Side-chain replacements in an antibody Fv directed at TorD

The target was the chaperone protein TorD from Ferrimonas balearica. The modelled site combined exposed loops with neighbouring helices, and presented both charged and nonpolar side chains.

Target sequence: MDEQEIREEVALAERRATLYWWFASMLCRELDSDQLNTLCSESGRVLLDALAEEPSLAPGCQKLRRALAGVQVLATPQLELAADYATAFLGDHLGSAPPYASVYVEPGGMMFQHPHQQMVQWLQQWQLAVSFDGNEPADHFAIMLDLMGNLVLKGVDSPEAQSAQSALLAEMLPPMRRWVTQCQRQPGFYAALAELLLAFVSLDQTLIEGEFSLAQ

Starting Fv: VH: QVQLVQSGAEVKKPGSSVKVSCKASGYTFKQYDIHWVRQAPGQGLEWMGVITPYSGRKYYNQRFKGRVTITADESTSTAYMELSSLRSEDTAVYYCARDYGRGPHFDYWGQGTLVTVSS VL: DIVMTQTPLSLSVTPGQPASISCRSSQSLLHQDGRTHLHWYLQKPGQSPQLLIYKVSNRFSGVPDRFSGSGSGTDFTLKISRVEAEDVGVYYCMQATHYPFTFGQGTKLEIK

Predicted starting complex, target first:
Amino acid sequence: MDEQEIREEVALAERRATLYWWFASMLCRELDSDQLNTLCSESGRVLLDALAEEPSLAPGCQKLRRALAGVQVLATPQLELAADYATAFLGDHLGSAPPYASVYVEPGGMMFQHPHQQMVQWLQQWQLAVSFDGNEPADHFAIMLDLMGNLVLKGVDSPEAQSAQSALLAEMLPPMRRWVTQCQRQPGFYAALAELLLAFVSLDQTLIEGEFSLAQ
Amino acid sequence: QVQLVQSGAEVKKPGSSVKVSCKASGYTFKQYDIHWVRQAPGQGLEWMGVITPYSGRKYYNQRFKGRVTITADESTSTAYMELSSLRSEDTAVYYCARDYGRGPHFDYWGQGTLVTVSS
Amino acid sequence: DIVMTQTPLSLSVTPGQPASISCRSSQSLLHQDGRTHLHWYLQKPGQSPQLLIYKVSNRFSGVPDRFSGSGSGTDFTLKISRVEAEDVGVYYCMQATHYPFTFGQGTKLEIK
């Protein structure tokens, strides 16, 4: 590859990793006031405008904006988002959608199953530590997204990290599709975020698979 | 109206196999797990295994290792349990049951299928 | 395998009186997820089992409030505050915290 192609590959990897880490930060716990203010600022608007240029991402972006606007007119917007997070992801009833891969692919919807064990192995292999609650199952979608961001950057000059991206997507997307479907039982900000996330990860998988097919 | 309708009673010889069907209706079949539970005459309940139709993942009670096969056909919304190398102690009513999710508990059960193994 | 021990194995109750069924597991049923996967089923004569209580204390839809569940760790109890004729049958506890899932031996409830 010539120098311009290398620079373009690095820039693309940096943009991809930034989006994976942004989704991870949005999902790992309820937004605090600083994150909400940033998302409602000019920089948040520019980000969502850029994402919406992709036709497959535009519906999720619109729903997310609508949910933000609805929350901003309330007395305590951050507390409303915290309540939405709890309703969407916490709790022990069929109306909630816990964001763990095991729940959606393992018999009985039990946590700490094979997807968790696989993630523990990958985090050890890539020498990464979980950056939030050390008692969370490693197959929390936010942790999987964080790992993916790291693999995207490492993939610039590591064939192993490139192959690992495809393996992680294959483990993440089937449970995520089921999770997003269940999130729609509780409409709101986090249901919109989950829809946008699935659209993004699905698009990224398609681009990765198309690129690898052409090269081979 | 969730329903699980099982195939009819069977009489089998020792050493043969039986395949019991469980036709699901009233819900999205692949969104819920199907378990198999048996009950020998006058006895308690024994869990045999589970299939998750969404992912195709299965787990078997090791007491039946090598003799039980659980499958699902999404196109017909039907789960199957096959028990091979039948013995007289396999005489039982066989139930399918739907998993409610988030810690397996069985909210709907089939009517049961009596399998009698006699020489 | 987790052994589930029910007591009593048989119970004869005058209508309108309370009933209590004990279920004890050979190991703790507290899962890593912080939940206890202990469930109660009723099998009425000639019928399939039906769910009564899930995760220790949650009544399933349509189950009368005279049924309640309690307990933690290894010791669990199902209570019926006022037994009615429709409550006859065999009661089973089941654990789903550890594979393979296992049932208690059952408790037969009869009316005096």
């Amino acid at each position: 590859m010539d120098e311009q192609e290398i620079r373009e590959e690095v820039a693309l990897a940096e943009r991809r990793a930034t989006l994976y880490w942004w989704f991870a930060s949005m999902l790992c716990r309820e937004l605090d006031s600083d994150q909400l203010n940033t998302l409602c600022s000019e920089s948040g608007r520019v980000l969502l405008d850029a994402l919406a240029e992709e036709p497959s991402l535009a519906p999720g972006c619109q729903k997310l904006r609508r949910a933000l606007a609805g929350v901003q007119v309330l007395a305590t917007p951050q507390l409303e988002l915290a309540a939405d997070y709890a309703t969407a992801f916490l709790g022990d009833h069929l109306g909630s959608a816990p964001p763990y891969a095991s729940v959606y692919v393992e018999p009985g919807g039990m946590m700490f199953q094979h997807p968790h064990q696989q993630m523990v192995q990958w985090l050890q292999q890539w020498q990464l530590a979980v950056s939030f609650d050390g008692n969370e199952p490693a197959d929390h979608f936010a942790i999987m997204l964080d790992l993916m961001g790291n693999l995207v950057l490492k993939g610039v000059d590591s064939p192993e990290a490139q192959s690992a991206q495809s393996a992680l997507l294959a483990e993440m997307l089937p449970p995520m599709r089921r999770w997003v479907t269940q999130c729609q039982r509780q409409p709101g900000f986090y249901a919109a975020l989950a829809e946008l996330l699935l659209a993004f990860v699905s698009l990224d998988q398609t681009l990765i698979e198309g690129e690898f097919s052409l090269a081979q | 109206q969730v329903q699980l309708v099982q195939s009819g009673a069977e009489v089998k010889k020792p050493g043969s196999s039986v395949k019991v069907s469980c036709k699901a209706s009233g819900y999205t079949f692949k969104q819920y797990d199907i378990h198999w539970v048996r009950q020998a005459p006058g006895q308690g309940l024994e869990w045999m295994g589970v299939i998750t139709p969404y992912s195709g993942r299965k787990y078997y009670n090791q007491r039946f290792k090598g003799r039980v096969t659980i499958t699902a056909d999404e196109s017909t919304s039907t789960a199957y349990m096959e028990l091979s190398s039948l013995r007289s102690e396999d005489t039982a009513v066989y139930y399918c049951a739907r998993d409610y999710g988030r810690g397996p508990h069985f909210d709907y059960w089939g009517q049961g299928t009596l399998v009698t193994v006699s020489s | 395998d987790i052994v589930m021990t029910q007591t009593p194995l048989s119970l004869s109750v005058t209508p309108g009186q309370p009933a209590s069924i004990s279920c004890r597991s050979s190991q703790s049923l507290l899962h890593q997820d912080g939940r206890t996967h202990l469930h109660w089923y009723l099998q009425k004569p000639g019928q399939s089992p039906q769910l009564l209580i899930y995760k220790v204390s949650n009544r399933f839809s349509g189950v009368p409030d005279r049924f309640s569940g309690s307990g933690s760790g290894t010791d669990f109890t199902l209570k019926i505050s006022r037994v009615e004729a429709e409550d006859v049958g065999v009661y089973y506890c089941m654990q789903a915290t550890h594979y393979p899932f296992t049932f208690g031996q059952g408790t037969k409830l009869e009316i005096k």

All structures and binding effects here were predicted by computation, not measured. Binder residues carry the prefix VH or VL, target residues carry none, and numbering is sequential along each chain. Each candidate was made from the baseline, the best design up to that point, and compared with it.

1. The first candidate combined VH Q31→A/VL K55→H. The glutamine had hydrogen-bonded to R178, and the lysine had formed a salt bridge with D92. Relative to the baseline, the pair was predicted to bind worse. No reliable pose emerged, but alanine has no polar side chain and histidine is mostly neutral, so either replacement could have cost a polar contact.

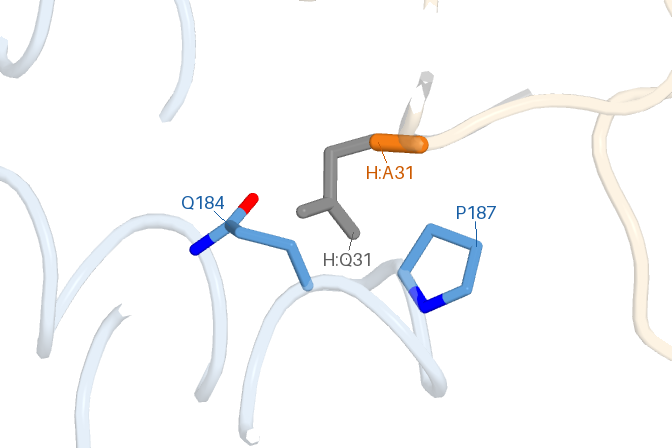
VH Q31→A near Q184 and P187, with the old binder laid onto the new pose (old side chain gray, new one orange, target residues blue). Only one of the repeated predictions is pictured each time, with dashes for its possible hydrogen bonds; the description keeps to bonds found in a majority of the models.

2. VH V50→T/VL K55→H altered a valine that lay against P107 and, again, the lysine paired with D92. The calculations indicated that these replacements disfavored complex formation. The geometry was uncertain. A hydroxyl may have suited the proline ring poorly, although the histidine shared with candidate 1 could have explained both results.

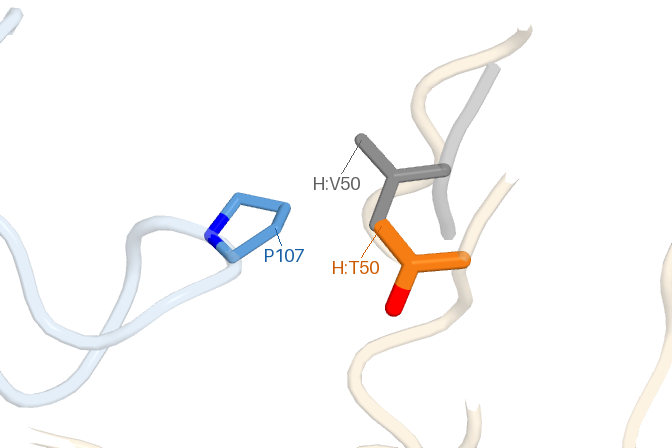
VH V50→T beside target P107.

3. VH V50→W/VL D33→Y put large aromatic groups in place of residues resting on P107 and M111, respectively. According to the prediction, this variant bound worse than the baseline. It could not be placed with confidence, so crowding by either ring remained a conjecture.

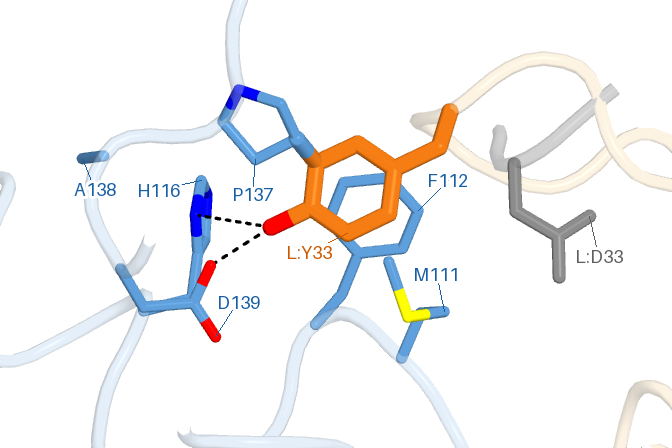
VL D33→Y with M111, F112, H116 and P137 to D139.

4. VH V50→I/VL H37→Y enlarged the valine on P107 and a histidine that only grazed M110. The predicted result was improved binding, and this candidate became the baseline. Isoleucine kept the proline contact, while tyrosine packed against M110. Elsewhere, VH Y32 and VH Y100 gained hydrogen bonds to R185, and VH D33 exchanged its packing on P107 for a salt bridge with R178. Fuller coverage of the loop's nonpolar side chains probably helped, though neither replacement was tested alone.

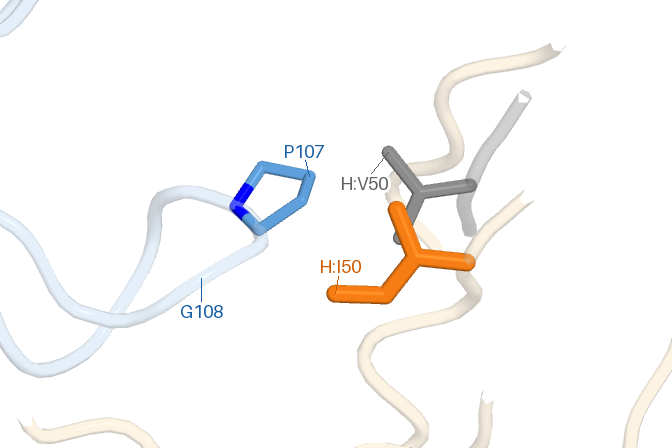
VH V50→I beside P107 and G108.

5. VH K30→D/VH Q31→D/VL R35→K changed two regions. VH K30 had skimmed R178, VH Q31 had bonded to it through its own backbone while touching T181, and VL R35 had paired with D92. Modelled binding was enhanced, and all three replacements were carried forward. VH D30 remained peripheral, VH D31 kept the backbone bond but not the T181 contact, and VL K35 preserved the salt bridge. VH Y59 gained a hold on E106 and VH R57 on H114, while the VH D33 bridge to R178 was among the contacts lost. Added negative charge near R178 and R185 plausibly contributed, but the individual effects could not be separated.

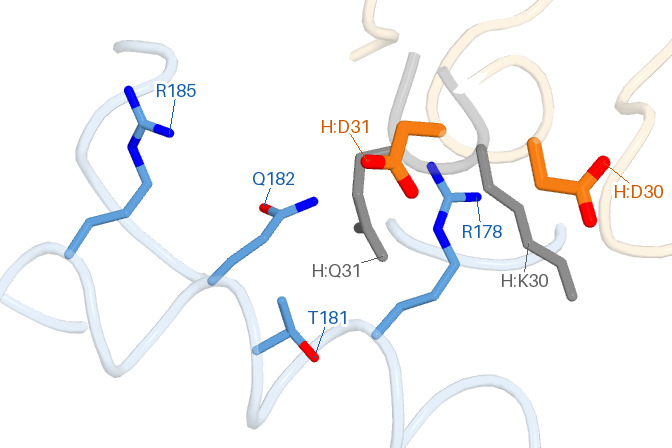
VH K30→D/VH Q31→D with R178, T181, Q182 and R185.

6. VH P104→Y/VL Q32→H replaced a proline nestled against G108 and M110 and a glutamine lying on F112. So edited, the Fv was expected to bind far less strongly. No trustworthy pose was obtained. Tyrosine may have been too bulky for the proline's place, or loosened CDR-H3, but the histidine could also have contributed.

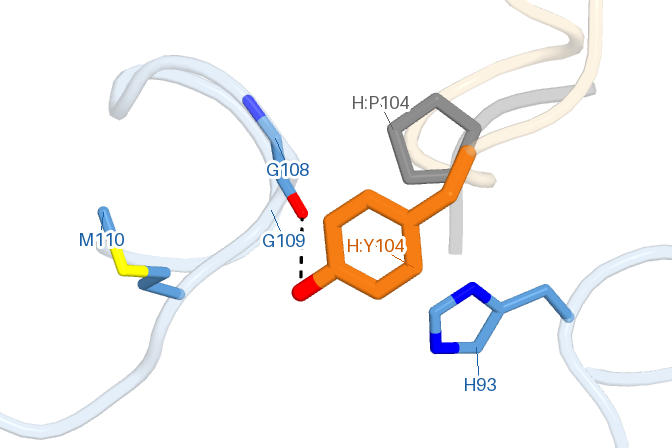
VH P104→Y near H93 and G108 to M110, with the old binder laid onto the new pose.

7. VH D30→K/VH I50→R/VL K35→R restored two starting residues, at the fringe of R178 and opposite D92, and replaced the isoleucine on P107. Relative to the baseline, predicted binding was far worse. The new contacts were unresolved. Because both restored residues had been accommodated earlier, the likeliest cause was a long, charged arginine at a nonpolar contact.

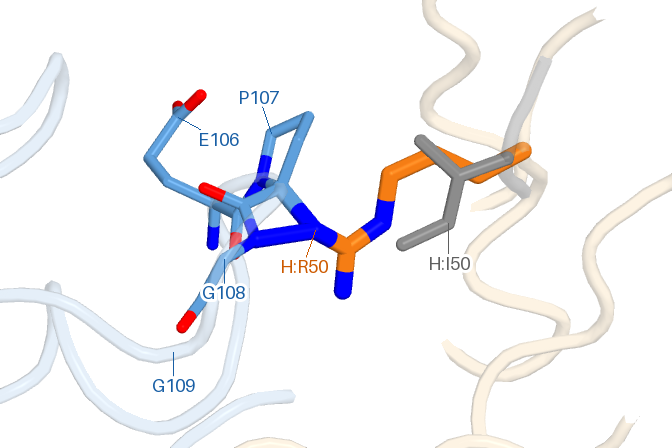
VH I50→R near E106 to G109, with the old binder superimposed on the new pose.

8. VH T52→V/VL K35→R changed a threonine lightly touching V105 to G108 and R178, along with the lysine bridging to D92. The calculations indicated that the pair strongly disfavored complex formation. They yielded no dependable pose. Valine matches threonine in size, so the missing hydroxyl may have mattered, but its effect was confounded with that of the arginine.

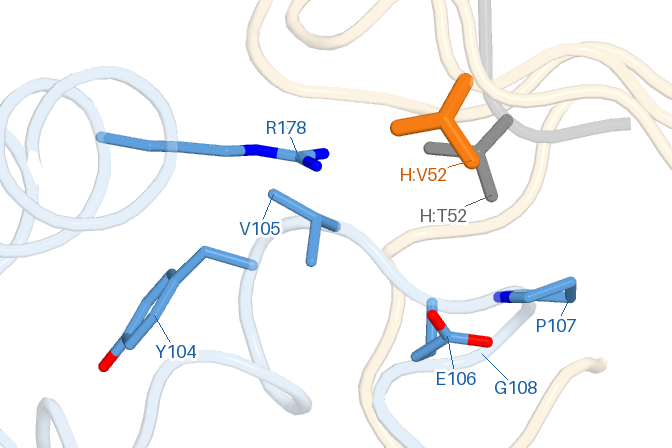
VH T52→V with Y104 to G108 and R178.

9. VH Y59→I removed a tyrosine that hydrogen-bonded to E106 and lay across E106 and P107. According to the prediction, the variant bound far worse than the baseline. Although its placement was uncertain, the loss belonged to this replacement alone. Isoleucine presumably could substitute for neither the flat ring nor its hydroxyl.

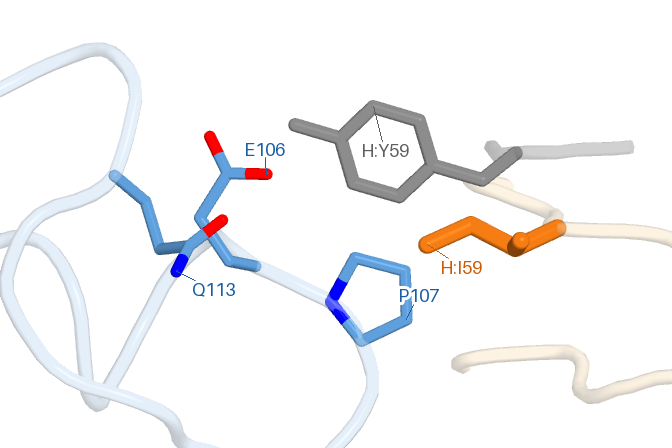
VH Y59→I with E106, P107 and Q113.

10. VL H31→Y/VL Q32→R altered a histidine resting on M110 and M111 and the glutamine on F112. The computed result was improved binding, and the pair entered the baseline. Both positions kept their packing. Tyrosine added hydrogen bonds to Q113 and the M111 backbone, and arginine reached the G134 backbone. These bonds from longer side chains apparently outweighed the lost contacts of VH Y100 with Q182, VL D33 with M111 and VL Y99 with P107, though each replacement's share was unknown.

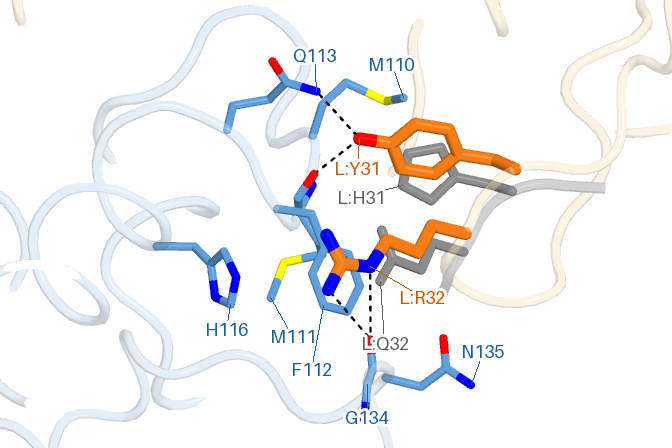
VL H31→Y/VL Q32→R with M110 to Q113, H116, G134 and N135.

11. VH D33→L/VL K55→H replaced an aspartate bonded to the G108 backbone and a lysine paired with D92. Modelled binding was greatly diminished, and no convincing pose was found. Leucine's side chain cannot accept a hydrogen bond, which offered one explanation. The histidine, present in two earlier losses but never tested alone, offered another.

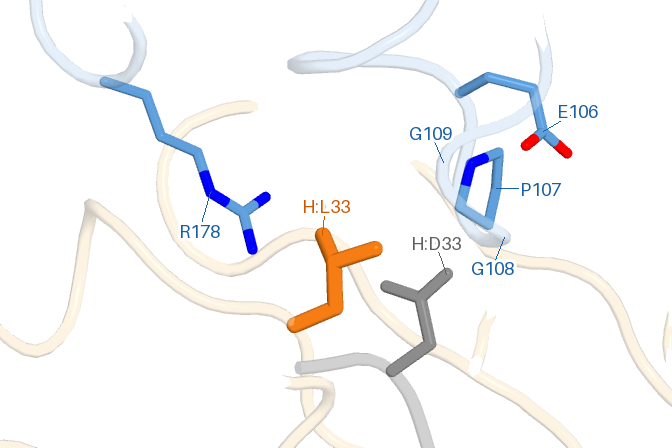
VH D33→L with E106 to G109 and R178.

12. VH S55→Q lengthened a serine that touched V105 and hydrogen-bonded to its backbone. With this change, the Fv was expected to bind far less strongly. Glutamine still touched V105 but lost the bond. The links from VH D31 to R178 (a salt bridge in this baseline), VH R57 to H114 and VH Y59 to E106 (its hydrogen bond) also lapsed, despite new contacts elsewhere with P107 and H93. The longer side chain probably shifted a closely fitted interface.

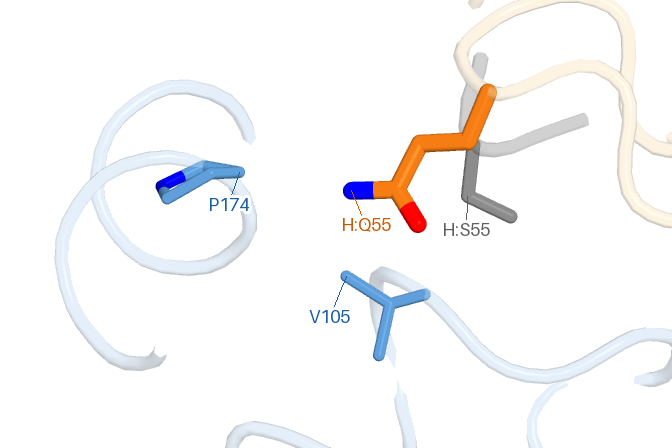
VH S55→Q with V105 and P174.

13. VH Y54→G deleted a side chain that lay against V105, P174 and R178 and bonded to the P174 backbone. Relative to the baseline, it was predicted to bind far worse. Glycine scarcely reached R178, VH D31 lost its bonds to that arginine, and VH S55 no longer packed on V105. New hydrogen bonds from VH Y32 to R185 and the VH P53 backbone to R178 seemingly could not replace a ring spanning two helical segments.

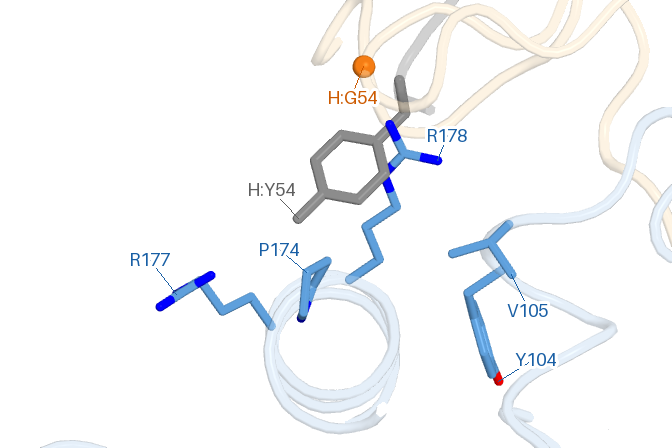
VH Y54→G with Y104, V105, P174, R177 and R178.

14. VL R32→Y/VL K35→R exchanged the arginine that engaged F112 and the G134 backbone, and the lysine on D92. The calculations indicated that complex formation was strongly disfavored. The pose was too uncertain to explain why, though tyrosine may have forfeited the G134 bond. VL K35→R had now accompanied three large losses, always with other replacements, yet arginine had bridged to D92 in earlier baselines.

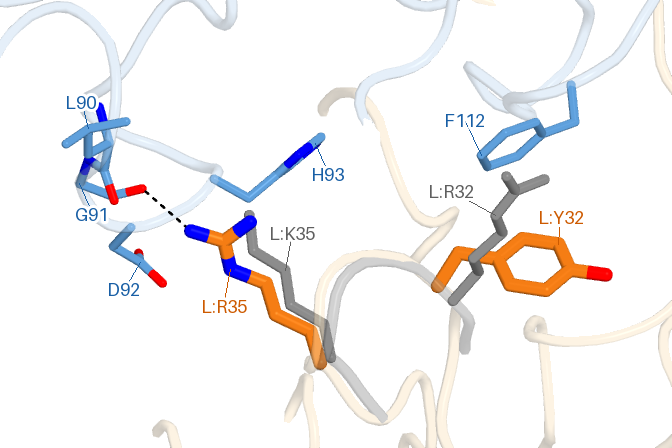
VL R32→Y/VL K35→R near L90 to H93 and F112, with the old binder laid onto the new pose.

Candidate 10 was the best design overall, carrying VH K30→D/Q31→D/V50→I and VL H31→Y/Q32→R/R35→K/H37→Y. It was predicted to bind far better than the starting Fv, and its interface was modelled with moderate confidence.

Final Fv: VH: QVQLVQSGAEVKKPGSSVKVSCKASGYTFDDYDIHWVRQAPGQGLEWMGIITPYSGRKYYNQRFKGRVTITADESTSTAYMELSSLRSEDTAVYYCARDYGRGPHFDYWGQGTLVTVSS VL: DIVMTQTPLSLSVTPGQPASISCRSSQSLLYRDGKTYLHWYLQKPGQSPQLLIYKVSNRFSGVPDRFSGSGSGTDFTLKISRVEAEDVGVYYCMQATHYPFTFGQGTKLEIK

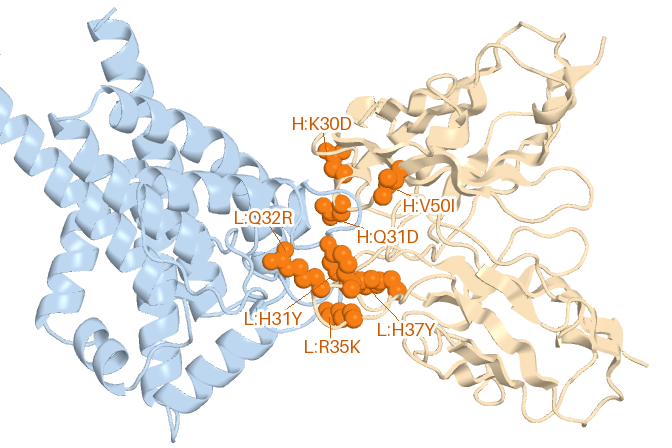
The whole final complex, with TorD pale blue, the Fv pale orange and side chains that differ from the start as orange spheres.

The predictions favored a binder that covered the target's V105 to Q113 stretch while hydrogen-bonding to its backbone. The clearest evidence, from single replacements, supported tyrosines at VH 54 and VH 59 and a small serine at VH 55. Combined replacements pointed to a medium-sized aliphatic residue at VH 50 against P107, tyrosines at VL 31 and VL 37 around M110, and a long hydrogen-bond donor at VL 32. VH D33, VH G103 and VH P104 held G108, while VH R102, never varied, lay along D92 to L94.

Around this core, the models favored complementary charge: aspartates at VH 30 and VH 31 near R178, VH R57 opposite E106, and lysines at VL 35 and VL 55 beside D92. They argued against removing the ring at VH 54 or VH 59, or lengthening VH 55. Less certainly, they disfavored polar, charged or very large residues at VH 50, bulk at VH 104, nonpolar residues at VH 33 or VH 52, and histidine at VL 55.